Scientist: The target is a glutaredoxin domain-containing protein from Chlorophyta, with this sequence: MPKPEVADYINKLIKENPVMVFSKSYCPACSRAKRAITGTKGGPEKMKVLEMDGLPECDDLQDELLSMTGGRTVPRVFIGGKFVGGGDETAALARAGKLEAMIAAA

The starting minibinder is: MTEAEREAFKEYILEEMKENLREEFEEYPTEEERKAIVLEYAGYMEKESDALSPEIRERFYAFAAEQKDASLEALLAIIDRYRASQ

Predicted complex (target, then binder):
């Protein structure tokens, strides 16, 4: 069950950071998403990453992200306060030439 | 880091990777999606050769084969064909 303080924390991170990535270490999809973002102009400066593995609240964070986005897996990527997808979706935005403009507008 | 701490850390990494794979297979359950996930791990582990021992990689692939209801040999053949096509 999601906890209100976990939802508040996630929403704060999403609101305060133009690009917000919820991630785990040793996750290829997370690495791919981060590289796609940092490969854009502005991406390195605008991206915040929360590595959730090893945090006591990791399961609570994933439960809330499941509720918010429909998926429990990492990465969960938000740009300009809006969920854009996981690793596949972020890479697809980069291949389509859309990712850099979305980050610039964020 | 002591030898016991190094062994515990290797087990931690393996268990995190196994849990991530299990969650990904649940969310992306088709054979083609699972194949793509495994191939991404294979590429990742090739780049991380100094960070991940051959023993950890073999144990991960054995786990991945089990999750796909496949033999380790069959899974490794898929990985080898992908490498040859790159």
């Amino acid at each position: 069950m999601p906890k209100p303080e976990v939802a508040d924390y996630i929403n704060k991170l999403i609101k305060e950071n133009p690009v917000m990535v919820f991630s785990k270490s040793y996750c290829p999809a997370c690495s791919r998403a981060k590289r796609a973002i940092t490969g854009t102009k502005g991406g390195p400066e605008k991206m915040k990453v929360l590595e959730m593995d090893g945090l006591p609240e990791c399961d609570d964070l994933q439960d809330e992200l499941l509720s918010m986005t429909g998926g429990r897996t990492v990465p969960r990527v938000f740009i300009g306060g809006k969920f854009v997808g996981g690793g596949d979706e972020t890479a697809a935005l980069a291949r389509a030439g859309k990712l850099e403009a979305m980050i610039a507008a964020a | 880091m002591t030898e016991a701490e190094r062994e515990a850390f290797k087990e931690y990494i393996l268990e995190e990777m196994k849990e991530n794979l299990r969650e990904e297979f649940e969310e992306y359950p088709t054979e083609e999606e699972r194949k793509a996930i495994v191939l991404e791990y294979a590429g990742y582990m090739e780049k991380e050769s100094d960070a991940l021992s051959p023993e950890i990689r073999e144990r991960f692939y054995a786990f991945a084969a089990e999750q796909k209801d496949a033999s380790l040999e069959a899974l490794l053949a898929i990985i080898d064909r992908y490498r040859a096509s790159q």

All structures and binding effects here are computed predictions, not measurements.

In the first round, does I13L/E24G make the binder hold more tightly or more loosely?

Colleague: Far more loosely, by prediction, and no reliable complex emerges. On the binder's first helix, I13 originally rests against target Y26, while E24 grazes target A29, T73 and V74. Glycine may destabilize the helix, but the two changes can't be separated.

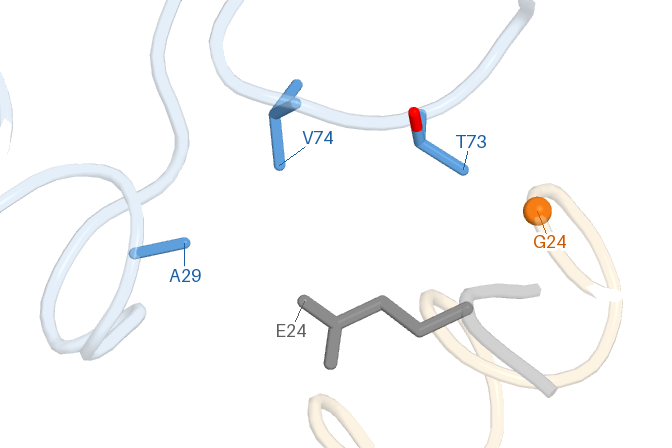
E24G near target A29, T73 and V74, with the old side chain gray, the new residue orange and target residues blue. Dashes in these pictures mark polar contacts in a single prediction; only those that persist from model to model count as bonds in the text.

Scientist: Is F9V/M17F/E27Q/E40L better than the start, worse or tied?

Colleague: Much worse in the model, which can't place it convincingly. Binder F9 and M17 only brushed target Y26, but E27 and second-helix E40 formed salt bridges with target R76 and R32, respectively. Neutralizing both acids is a plausible cause.

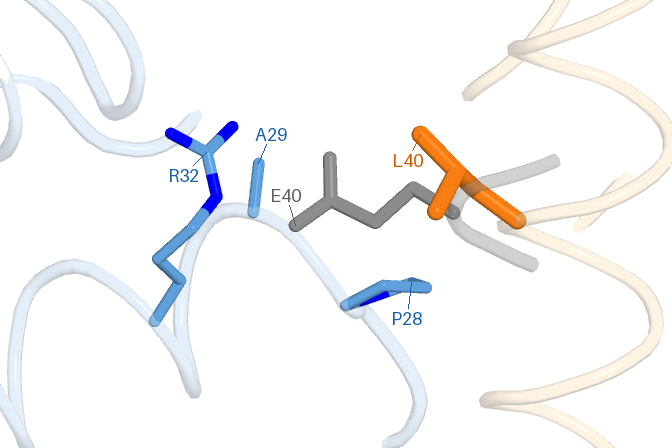
E40L overlaid on the earlier pose, beside target P28, A29 and R32.

Scientist: True or false: Y44F strengthens binding.

Colleague: True, predicted binding improves, making this the current lead. Either ring sits on the second helix against target Y26 and P28. The contacts don't explain the gain, though shedding the hydroxyl may suit this largely nonpolar patch.

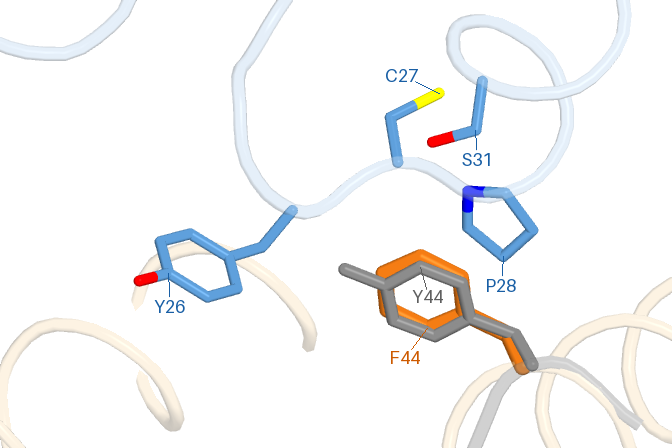
Y44F beside target Y26, C27, P28 and S31.

Scientist: Does adding E16K/E19D/E23D/F44W tighten or loosen binding?

Colleague: It is predicted to tighten it, and all four changes carry forward. On the first helix, E16 sat near the like-charged target D53. K16 instead forms a salt bridge with it, hydrogen-bonds to its backbone and leans on target Y26.

Binder D23 loses a bridge to target K24 but keeps its links to Q62 and R72. Binder W44 still covers target Y26 and P28, position 19 has no lasting contact, and binder N20 gains a hydrogen bond to the target's S25 backbone. Turning repulsion into attraction probably helps, but no change is isolated.

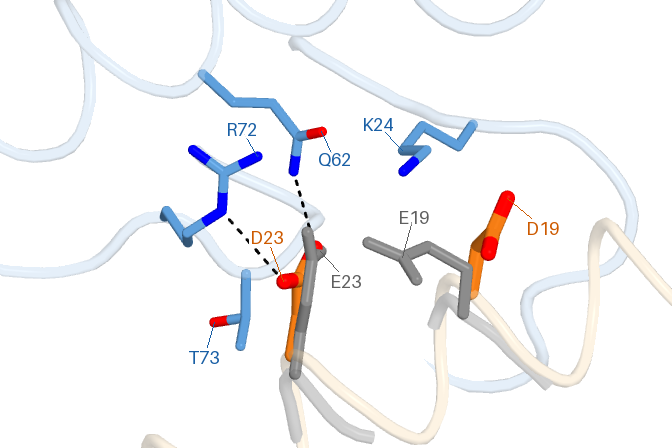
E23D and E19D, shown with target K24, Q62, R72 and T73.

Scientist: How would you label F9L/I13V/E27L/E40K: better, worse or tied?

Colleague: Far worse by prediction, with no dependable binding mode. Binder positions 9 and 13 bordered target Y26. Leucine can't reproduce binder E27's hydrogen bonds to target R72 and T73 or its bridge to R76, and E40K puts a positive charge where target R32 had an acidic partner.

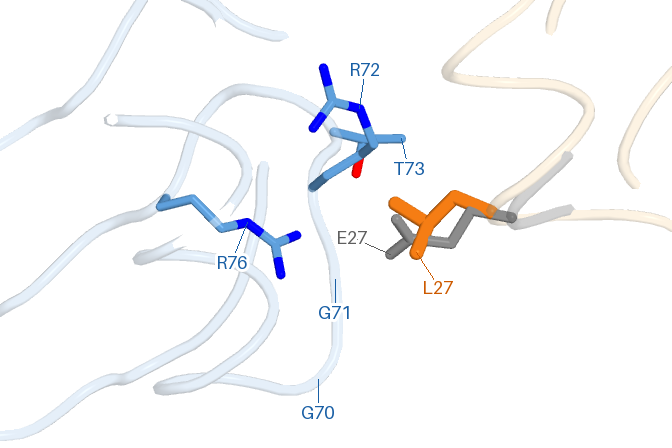
E27L overlaid on the earlier pose, near target G71, R72, T73 and R76.

Scientist: Is it true that N20S improves binding?

Colleague: No, computed binding weakens sharply. N20, on the binder's first helix, hydrogen-bonds to target K24 and the backbone of S25 and Y26. Serine merely skims K24, presumably being too short to make those bonds. Binder E27 also loses its packing against target G71, and binder K47 ends up near the like-charged target R35.

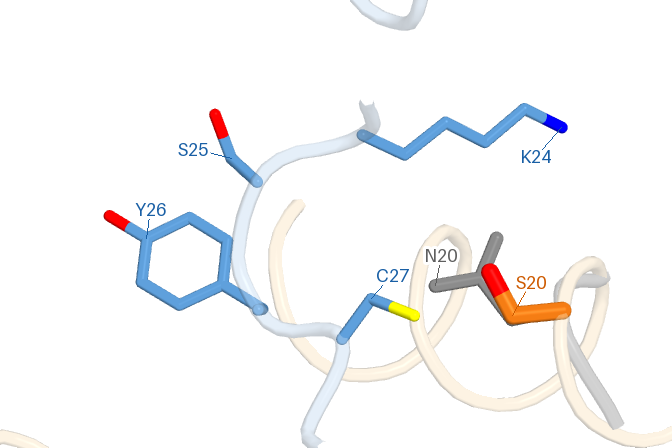
N20S beside target K24, S25, Y26 and C27.

Scientist: Is Y28K tighter or looser than the current lead?

Colleague: Looser, according to the model. Y28, in a binder loop, lightly touches target T73 and R76. Lysine gains a salt bridge to target D88, and other contacts appear, but binder N20 and E27 lose hydrogen bonds to the backbone of target S25 and R72. Those losses may outweigh the gains.

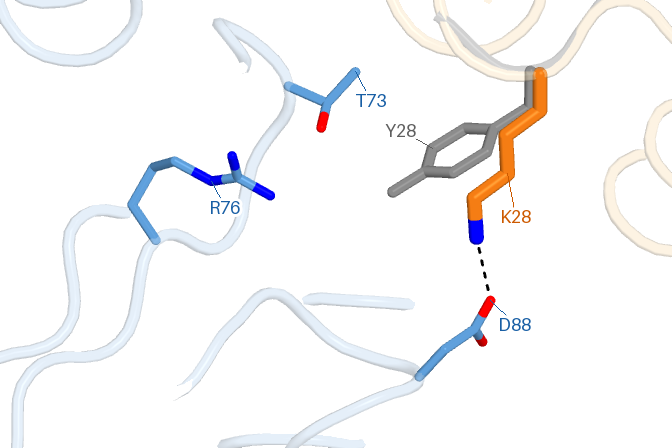
Y28K with target T73, R76 and D88.

Scientist: Better, worse or a tie for K10M/K35R?

Colleague: Better, as predicted, and it becomes the current lead. Neither position, one on each of the first two helices, steadily touches the target before or after. Binder E48 gains a salt bridge to the target's own R35, so the benefit may be indirect.

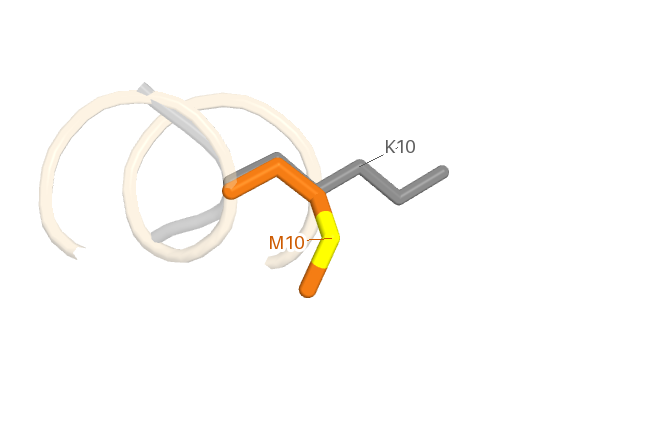
K10M, with no target residue close enough to draw.

Scientist: True or false: F9L/K16V/E24S/E48L strengthens binding.

Colleague: False; modelled binding gets weaker. Binder V16 still touches target D53 but lacks lysine's salt bridge, hydrogen bond and contact with target Y26. Binder L48 gives up the bridge to target R35, while positions 9 and 24 remain marginal contacts. The lost charge pairs are a likely cost.

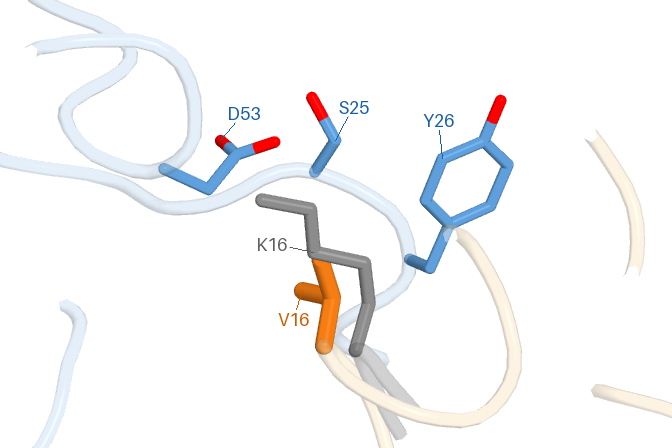
K16V beside target S25, Y26 and D53.

Scientist: Does I13A/Y28K bind more tightly or more loosely?

Colleague: Much more loosely, the prediction says, leaving no trustworthy pose. Alanine removes most of the binder side chain that met target Y26. Y28K was already unfavorable alone, though, so I13A's share is unknown.

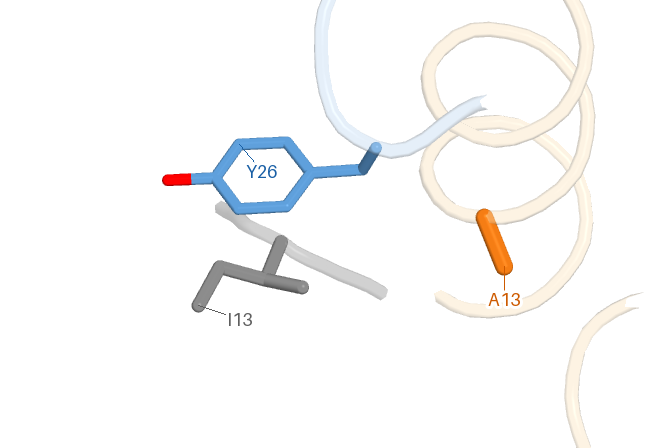
I13A overlaid on the earlier pose, beside target Y26.

Scientist: And Y28K alone on the current lead: better, worse or tied?

Colleague: Far worse in this prediction, with no reliable placement. This change is therefore enough for a large loss without I13A. The tyrosine's faint contacts with target T73 and R76 don't explain that; perhaps it supports the loop beside binder E27.

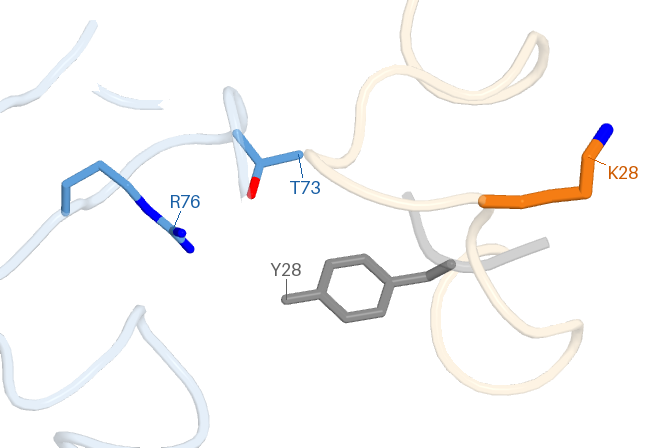
Y28K overlaid on the earlier pose, near target T73 and R76.

Scientist: Would it be true to say M17Y/D23W/E27A/W44F strengthens binding?

Colleague: No, expected binding falls steeply, and the model settles on no clear complex. The binder loses the acids paired with target R72 and R76, while positions 17 and 44 change shape beside target Y26. F44 served in an earlier lead, so suspicion falls more on the other changes.

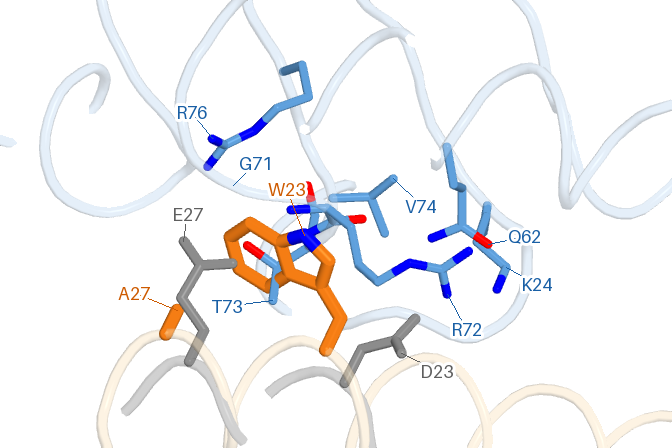
D23W and E27A overlaid on the earlier pose, near target Q62, R72, T73 and R76.

Scientist: Tighter or looser with F9M/M17V?

Colleague: Far looser, as modelled. Both first-helix residues only grazed target Y26. V17 still does, M9 has no steady contact, and binder Y12 now lies against that ring. Such small differences don't account for so large a loss.

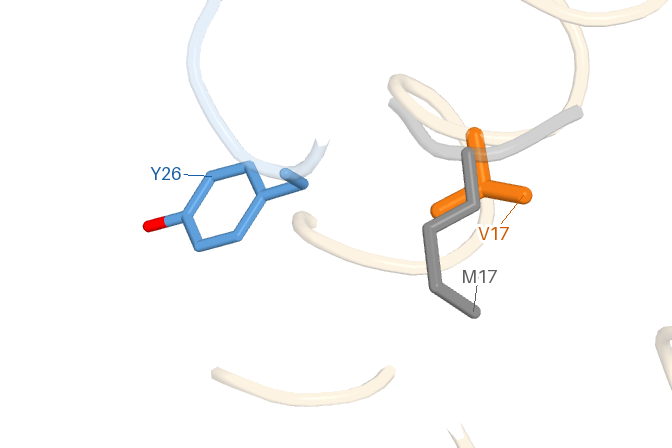
M17V beside target Y26.

Scientist: Which label fits E24A: better, worse or tie?

Colleague: Worse, by a wide predicted margin. Binder E24 brushes target C27 and T73, and alanine keeps only the touch on T73. The contacts offer little explanation, and since alanine favors helices, a weakened helix is an unlikely one.

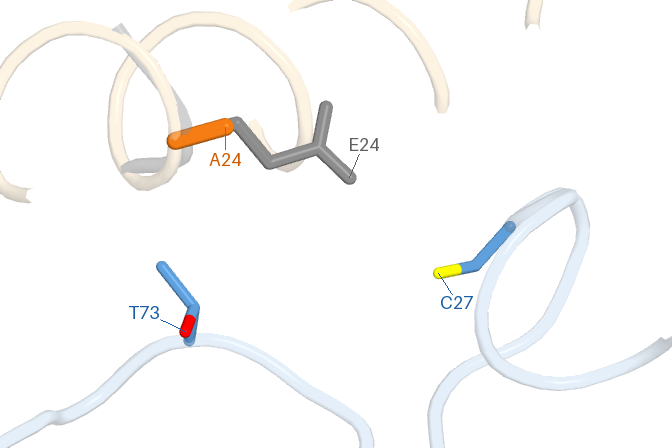
E24A near target C27 and T73.

Scientist: True or false: I13M/K16R/W44Y/E48R improves binding.

Colleague: False; predicted binding is far weaker, and the binder shifts. Its residues 13 and 16 disengage, residue 44 leaves target Y26 and P28 for D63 and L66, and residue 48 trades its bridge to target R35 for a graze of S67. Binder N20's backbone bonds and D23's salt bridge vanish too. No single change can be blamed.

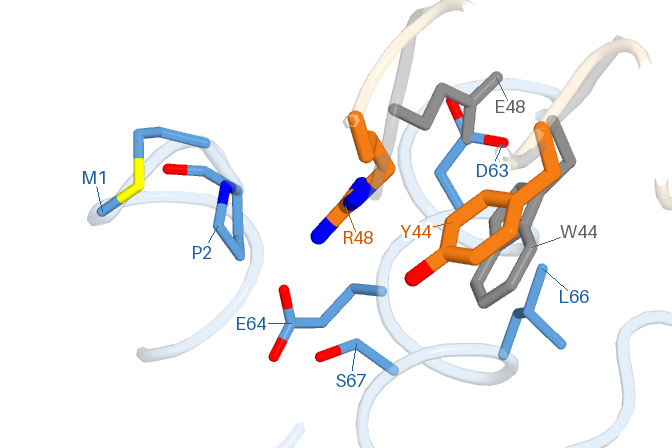
W44Y and E48R near target D63, L66 and S67, with the old binder overlaid on the new pose.

Scientist: Does F9Y/K16E/E27T/E40M tighten or loosen the hold?

Colleague: It loosens it greatly in the model, with no credible docked arrangement. Binder E16 would again face the negative target D53, while T27 and M40 can't form salt bridges with target R76 and R32. Any effect of F9Y near target Y26 is hidden among these.

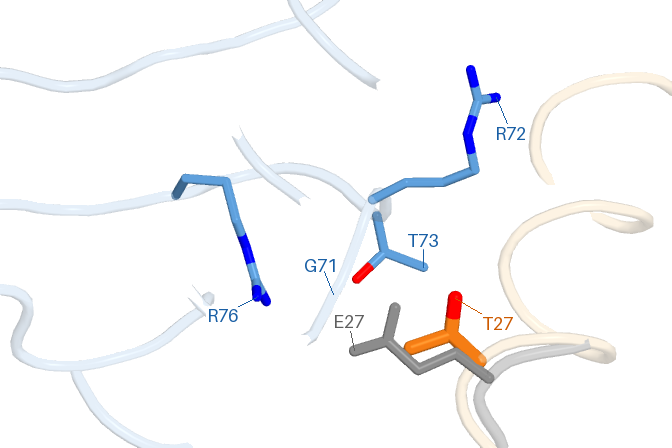
E27T overlaid on the earlier pose, near target G71, R72, T73 and R76.

Scientist: Which design is best overall?

Colleague: The one carrying K10M/E16K/E19D/E23D/K35R/Y44W. It is predicted to bind far better than the start, with a confidently modelled interface: MTEAEREAFMEYILEKMKDNLRDEFEEYPTEEERRAIVLEYAGWMEKESDALSPEIRERFYAFAAEQKDASLEALLAIIDRYRASQ

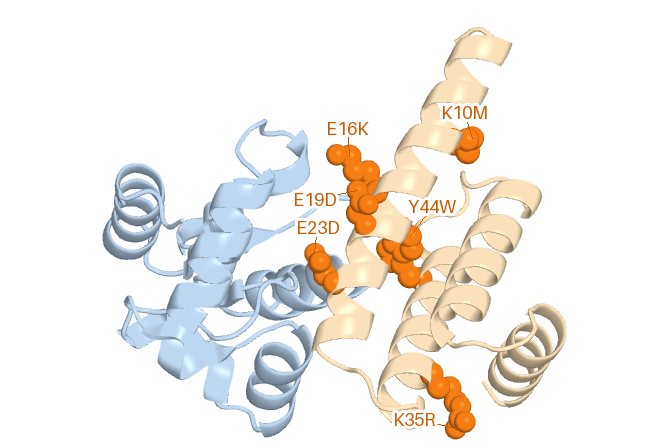
The final complex, with the target pale blue, the binder pale orange and side chains that differ from the start as orange spheres.

Scientist: What does this target want from a binder?

Colleague: The predictions favor nonpolar packing around target Y26 and P28, supplied by binder I13, Y41 and an aromatic ring at 44. There, phenylalanine beats tyrosine, and the best design has tryptophan.

Around that patch they favor complementary charges: binder K16 for target D53, and acids at binder 23, 27, 40 and 48 for target R72, R76, R32 and R35, respectively. Support for these comes from contacts and grouped changes. The target's backbone also offers hydrogen bonds, taken up at S25 and Y26 by binder N20, and at R72 and T73 by binder E27.

The predictions argue against neutralizing or reversing those charges, or shortening binder N20. They also disfavor E24A, Y28K and F9M/M17V, so a binder residue that hardly touches the target is not necessarily free to change.